Target, a DUF3791 domain-containing protein from unclassified Adlercreutzia (possibly one domain of it): MDRQREITYMQVRMARCAMRTWDATLSQVSQRFAKYDVTAYIEQNYDLLHLEGDEAVFEDVAAYVNRREAEEHAQAR

Starting binder, a nanobody: QVQLVESGGGLVQAGGSLRLSCAASGSTSSISAMGWYRQAPGKQRDFLAVIRPSGRAGYADSVKGRFTISRDNAKNTAYLQMNSLKVEDTAVYYCAALARLSQPEPYWGQGTQVTVSS

Co-folded model of the target and the binder:
């Protein structure tokens, strides 16, 4: 229970970071996170992420999203 | 793709020490965090330690003070120094890596057996 709550808190904090960094609404961030499986990424990598502050964690999250997005665009061409 | 290969496991008496290594190859520039887990028979895989490229490290409470994680970024290798080993540390030890690639799950090694005898 406490682990799942910690994971959920990290997911929420990353959404807030994304809203600020991408100048986006929560709805837009939620849709982008869903498209690229970001909540699963955070959950499956929580142990490897959880020691860093929000900015460092968001660097990993954003890099993952950008990589997924670039691969999607290359496949669509 | 990233491949992880653990080494350094074996049989050791209680109170002894072992140093495990995890060498990464392939798309190693995509790796950020590296970590160690273990799994004893019939148990879930347990997190032990994580280290970032900066050298910042963290530990599970069960191993603090006995285990030390380190990494050599030039060799793309993580290490786990295990001291004061106990019979209950007997497990298969797995290396994991966080990579910024197209899948959400981390990369895993195949594991190395550590057996601690009394």
């Amino acid at each position: 229970m406490d682990r799942q709550r910690e994971i959920t808190y990290m997911q929420v904090r990353m959404a807030r970071c994304a809203m600020r960094t991408w100048d986006a609404t929560l709805s837009q961030v939620s849709q982008r996170f869903a498209k690229y499986d970001v909540t699963a990424y955070i959950e499956q990598n929580y142990d490897l992420l959880h020691l860093e502050g929000d900015e460092a964690v968001f660097e990993d999250v954003a890099a993952y999203v950008n990589r997924r997005e670039a691969e999607e665009h290359a496949q669509a061409r | 793709q990233v491949q992880l290969v653990e080494s350094g496991g074996g049989l050791v008496q209680a109170g002894g020490s072992l140093r495990l290594s995890c060498a990464a190859s392939g798309s190693t520039s995509s790796i950020s965090a590296m970590g160690w887990y273990r799994q004893a028979p019939g148990k879930q895989r347990d997190f032990l330690a994580v280290i970032r490229p900066s050298g910042r490290a963290g530990y599970a409470d069960s191993v603090k003070g006995r285990f030390t994680i380190s990494r050599d970024n030039a060799k793309n290798t993580a290490y786990l120094q295990m001291n004061s080993l106990k019979v209950e540390d007997t497990a298969v030890y797995y290396c994991a890596a966080l990579a910024r690639l197209s899948q959400p799950e981390p990369y895993w090694g195949q594991g190395t057996q550590v057996t601690v005898s009394s």

The site is mostly helical. It includes the target's hydrophobic L48 and L49, its acidic D47 and D60, and a loop bearing L51 and E52. The nanobody meets it with framework residues and its three binding loops, CDR1, CDR2 and CDR3. Numbering is sequential along each chain, with no antibody scheme applied.

All structures and outcomes here are predictions, with no measured affinities behind them. Each candidate adds binder mutations to the baseline, the best design so far, and is compared with it.

What happens with G35W in CDR1 and P104D in CDR3?

Result: The calculation strongly disfavors the pair. Binder G35 lies at the edge of target L48, while P104 rests on target Y41 and makes a backbone hydrogen bond to target N45. The candidate has no reliable pose, so added bulk and a lost proline both remain possible causes.

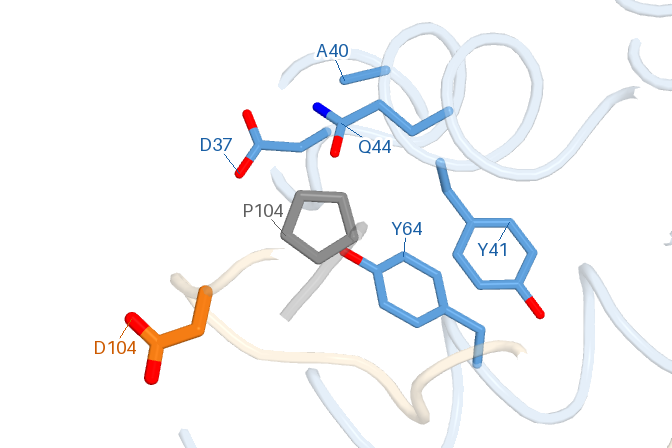
P104D overlaid on the baseline pose, with the old side chain gray, the new one orange, and target residues including Y41, Q44 and Y64 blue. Dashes in these pictures mark polar contacts in a single prediction; the discussion ignores those that don't recur across predictions.

How does L101V in CDR3 fare?

Result: The calculation has no real preference, and leucine stays. Both side chains only graze target Y64 and R67, so the shorter one probably gives up little.

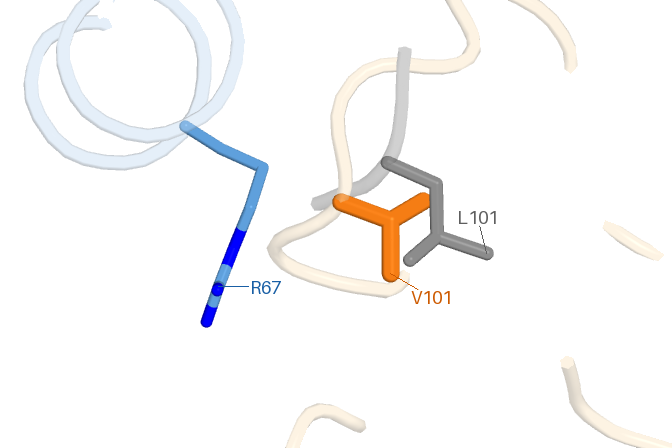
L101V beside target R67.

What follows from S102G and E105G in CDR3?

Result: The candidate is about level with the baseline and is not kept. Binder position 102 remains peripheral, and G105 preserves the backbone hydrogen bond to target Q44, which needs no side chain. Binder F47 gains packing on target L51 without a net benefit.

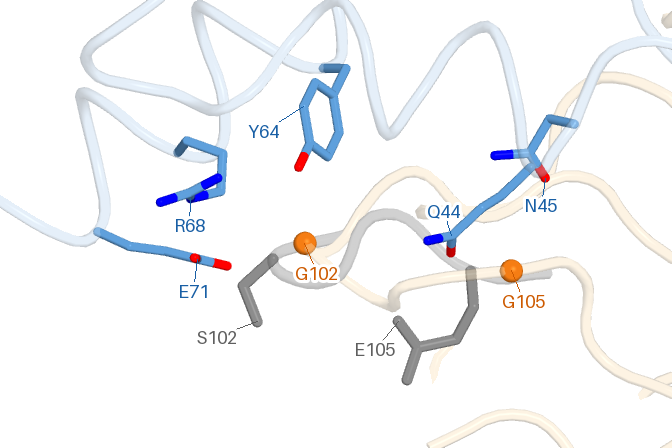
S102G and E105G with target Q44, N45, Y64, R68 and E71.

How do Q103P and P106I in CDR3 compare with the baseline?

Result: They are heavily disfavored. In the baseline, binder Q103 skims target Y64 and P106 lies against target Q44. The candidate cannot be placed with confidence. Adding one proline and removing another may reshape the loop, but neither mutation can be singled out.

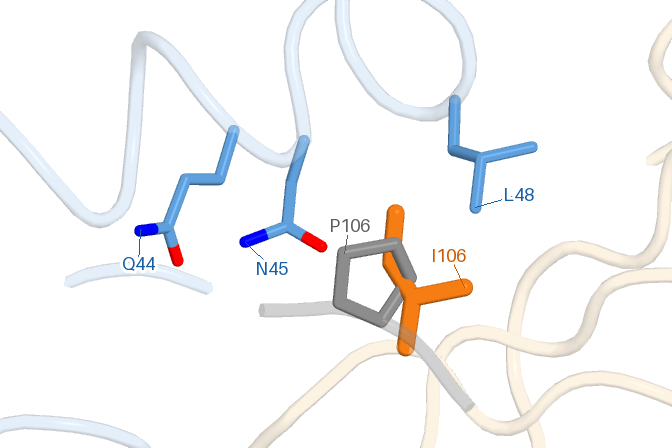
P106I with target Q44, N45 and L48.

What about S102P with P106E?

Result: This pair is also strongly disfavored. Binder S102 only brushes target Y64, R68 and E71, and the P106 ring that meets target Q44 gives way to a charged side chain. No dependable pose emerges, though the repeated loss of P106 makes it a suspect.

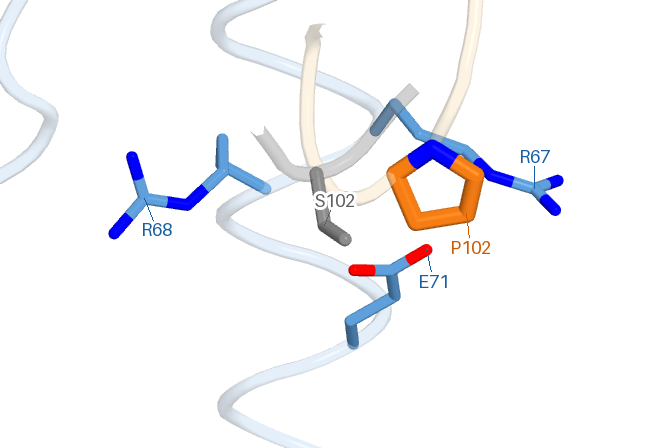
S102P overlaid on the baseline pose, near target R67, R68 and E71.

What does L98Y in CDR3 do?

Result: The calculation disfavors it by a wide margin. Binder L98 nestles among target Y41, N45, L48, L49 and D60. Tyrosine yields no trustworthy pose, perhaps because its broad, rigid ring cannot fit where leucine does.

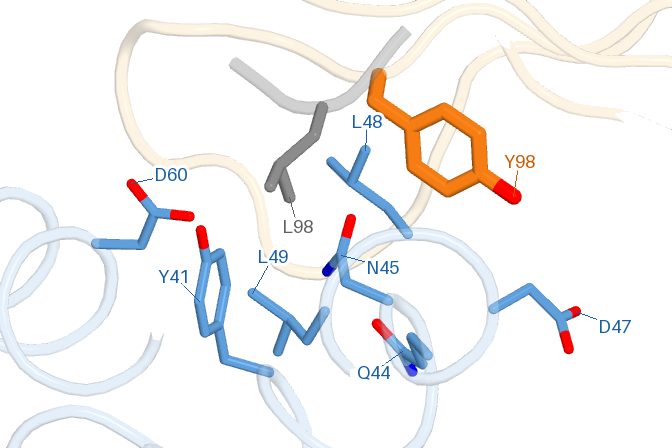
L98Y amid target Y41, N45, L48, L49 and D60.

How does R56H in CDR2 fare?

Result: It makes little difference, and arginine is retained. A salt bridge to target E52 gives way to glancing contact with target L51 and E52, suggesting that this charge pair contributes little.

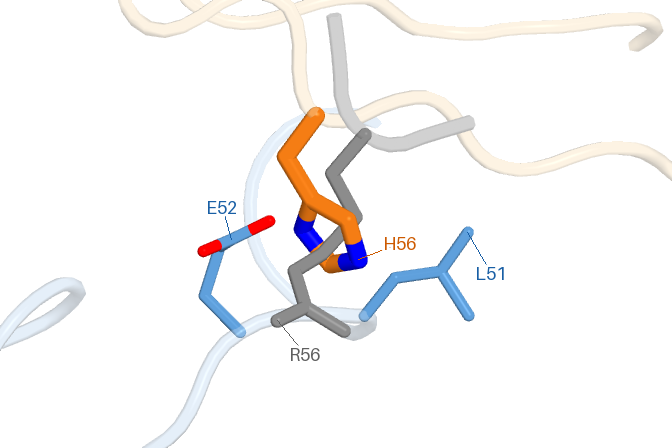
R56H beside target L51 and E52.

What happens with L98F?

Result: It is strongly disfavored. The model again finds no convincing pose once the leucine against target L48 and L49 is replaced. Phenylalanine lacks tyrosine's hydroxyl, so ring size or shape is a likelier shared problem than polarity.

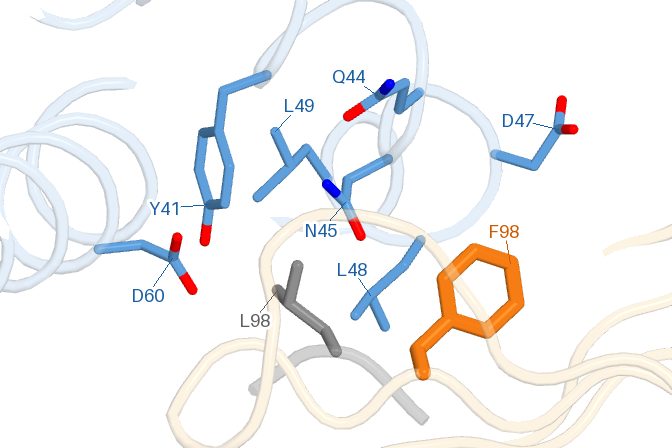
L98F amid target Y41, N45, L48, L49 and D60.

What is the effect of S102E with P104G?

Result: The calculation disfavors the pair. Binder E102 gains a backbone hydrogen bond to target R67, G104 keeps the one to target N45, and P106 reaches target L48. However, binder positions 104 and 98 both lose their packing on target Y41. A looser loop may contribute, though the mutations are not separated.

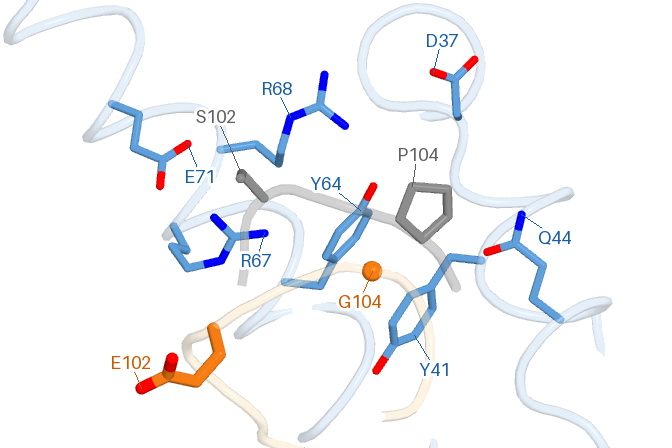
S102E and P104G with target residues including Y41, Y64, R67 and E71.

How do R52Y in CDR2 and R100M in CDR3 fare together?

Result: They are favored by the calculation, and both enter the baseline. Binder R52 gives up salt bridges to target E52 and D60. In their place, Y52 lies against target L48, L51 and E52 and hydrogen-bonds to the backbone of L48 and L51. A ring tipped with a hydroxyl plausibly suits this mix of leucines and accessible backbone. Binder M100 still contacts target A63 but loses the bridge to D60, and binder L98 stops packing on target Y41. This comparison alone cannot divide the credit.

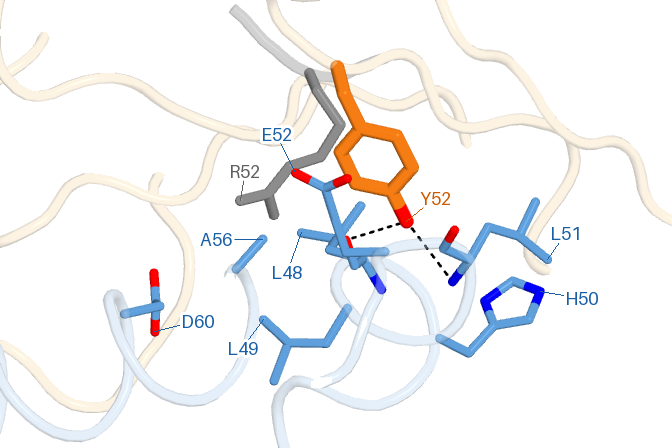
R52Y with target residues including L48, L51, E52 and D60.

What does P106M do on this baseline?

Result: It is strongly disfavored. Binder P106 now sits against target L48, and with methionine no reliable pose is found. This lone mutation shows that the position matters, possibly because proline's ring holds the loop in a shape that methionine, isoleucine and glutamate do not.

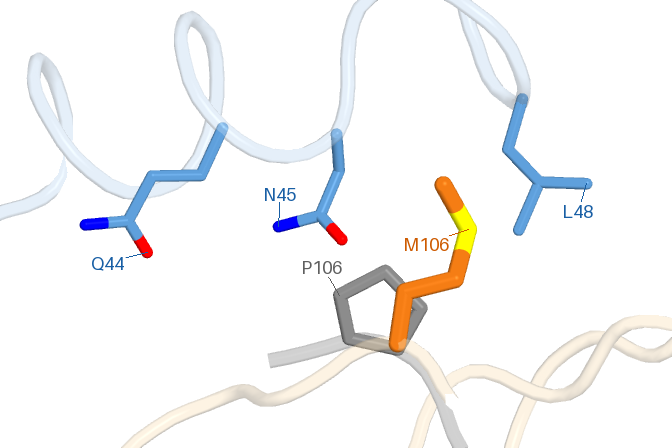
P106M with target Q44, N45 and L48.

What follows from Y52L with S102N?

Result: The calculation heavily disfavors the candidate. Binder L52 still meets target L51 and E52, but loses the L48 packing and the hydrogen bonds to the target backbone. Binder S102, which in this baseline leans on target R67 and hydrogen-bonds to E71, becomes an asparagine that hardly reaches either. Either loss could matter, and new packing of binder M100 on target D60 does not compensate.

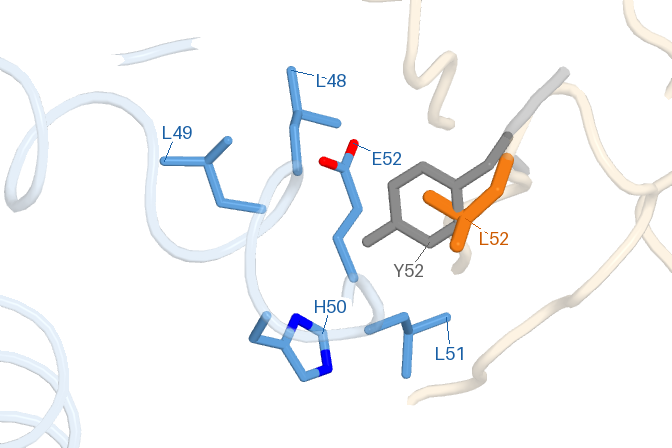
Y52L with target L48, L49, H50, L51 and E52.

How does L101S in CDR3 fare?

Result: It is favored and carried forward. Serine, like leucine, only grazes target Y64 and R67, so the contacts do not explain the gain. Since valine makes no difference on the earlier baseline, a small polar residue may suit this peripheral spot better than a hydrophobic one.

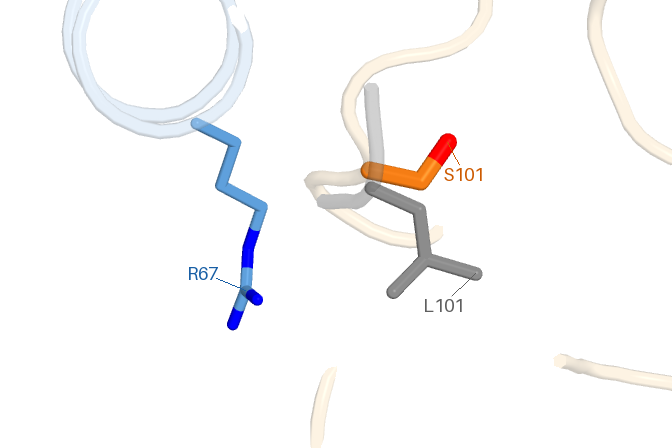
L101S beside target R67.

What happens with M100R, a return to the starting residue?

Result: The calculation favors it, and it joins the baseline. Binder R100 keeps methionine's packing on target A63 and backbone hydrogen bond to target R67, while adding salt bridges to target E59 and D60. Matching this acidic patch with a positive charge probably explains the gain. Binder S32 also gains a hydrogen bond to target D60, and binder P106 settles against target N45.

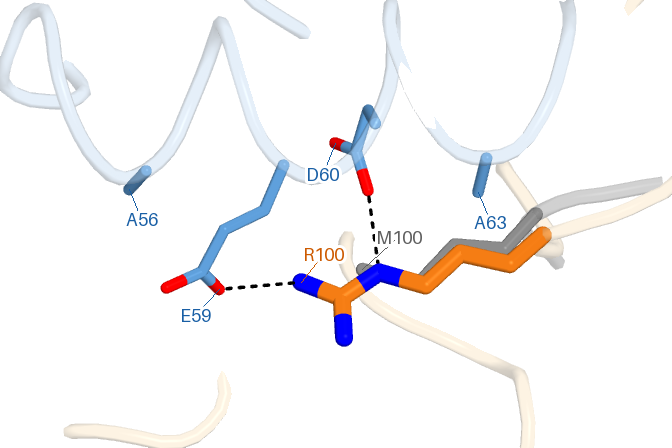
M100R with target A56, E59, D60 and A63.

What is the effect of Y52R with P104A?

Result: The pair is disfavored. Binder R52 recovers its salt bridges to target E52 and D60 and keeps a hydrogen bond to the L48 backbone, but loses the L51 bond and the packing on both leucines. Binder A104 retains proline's contacts with target N45 and Y64. That points toward position 52, although alanine could also loosen the loop.

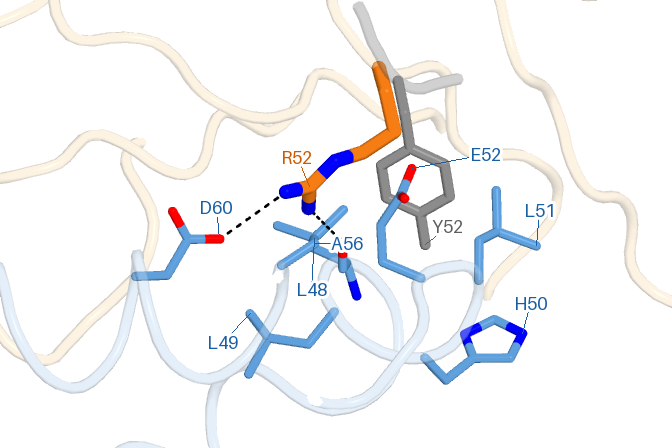
Y52R with target residues including L48, L51, E52 and D60.

How does E105Y in CDR3 compare with the baseline?

Result: It is neither favored nor disfavored, and glutamate stays. Both residues only brush target Q44 and N45, so the ring apparently finds little to pack against.

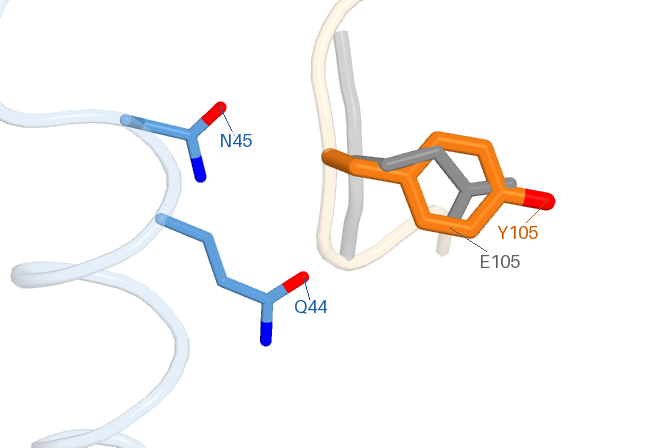
E105Y beside target Q44 and N45.

The best design overall carries R52Y and L101S, with position 100 back at arginine: QVQLVESGGGLVQAGGSLRLSCAASGSTSSISAMGWYRQAPGKQRDFLAVIYPSGRAGYADSVKGRFTISRDNAKNTAYLQMNSLKVEDTAVYYCAALARSSQPEPYWGQGTQVTVSS

The calculation strongly favors it over the start and models its interface with confidence.

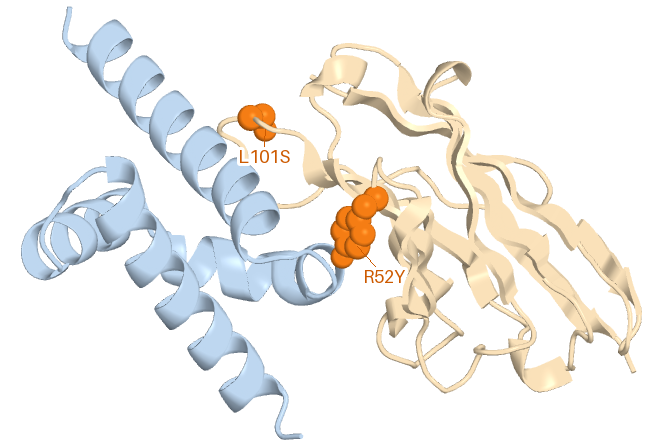
The final complex, with the target pale blue, the binder pale orange, and the side chains from R52Y and L101S as orange spheres.

The predictions favor a binder that surrounds target L48 with close-fitting side chains, here A33, V50, Y52, L98 and P106. They prefer leucine at binder position 98 and proline at 106. At 52 they point to tyrosine, which combines packing with hydrogen bonds to the target backbone, although that position is never mutated alone. Around this center they favor arginine at 100, facing target E59 and D60, and a small polar serine at 101. Binder Y37 and F47 cover target D47, and binder S32 bonds to target D60, but alternatives there are untested.

Binder positions 56 and 105 tolerate the substitutions tried. The predictions argue against aromatic rings at 98 and against replacing P106. With less certainty, because the evidence comes from paired mutations, they also favor keeping P104 and, in the later baselines, S102.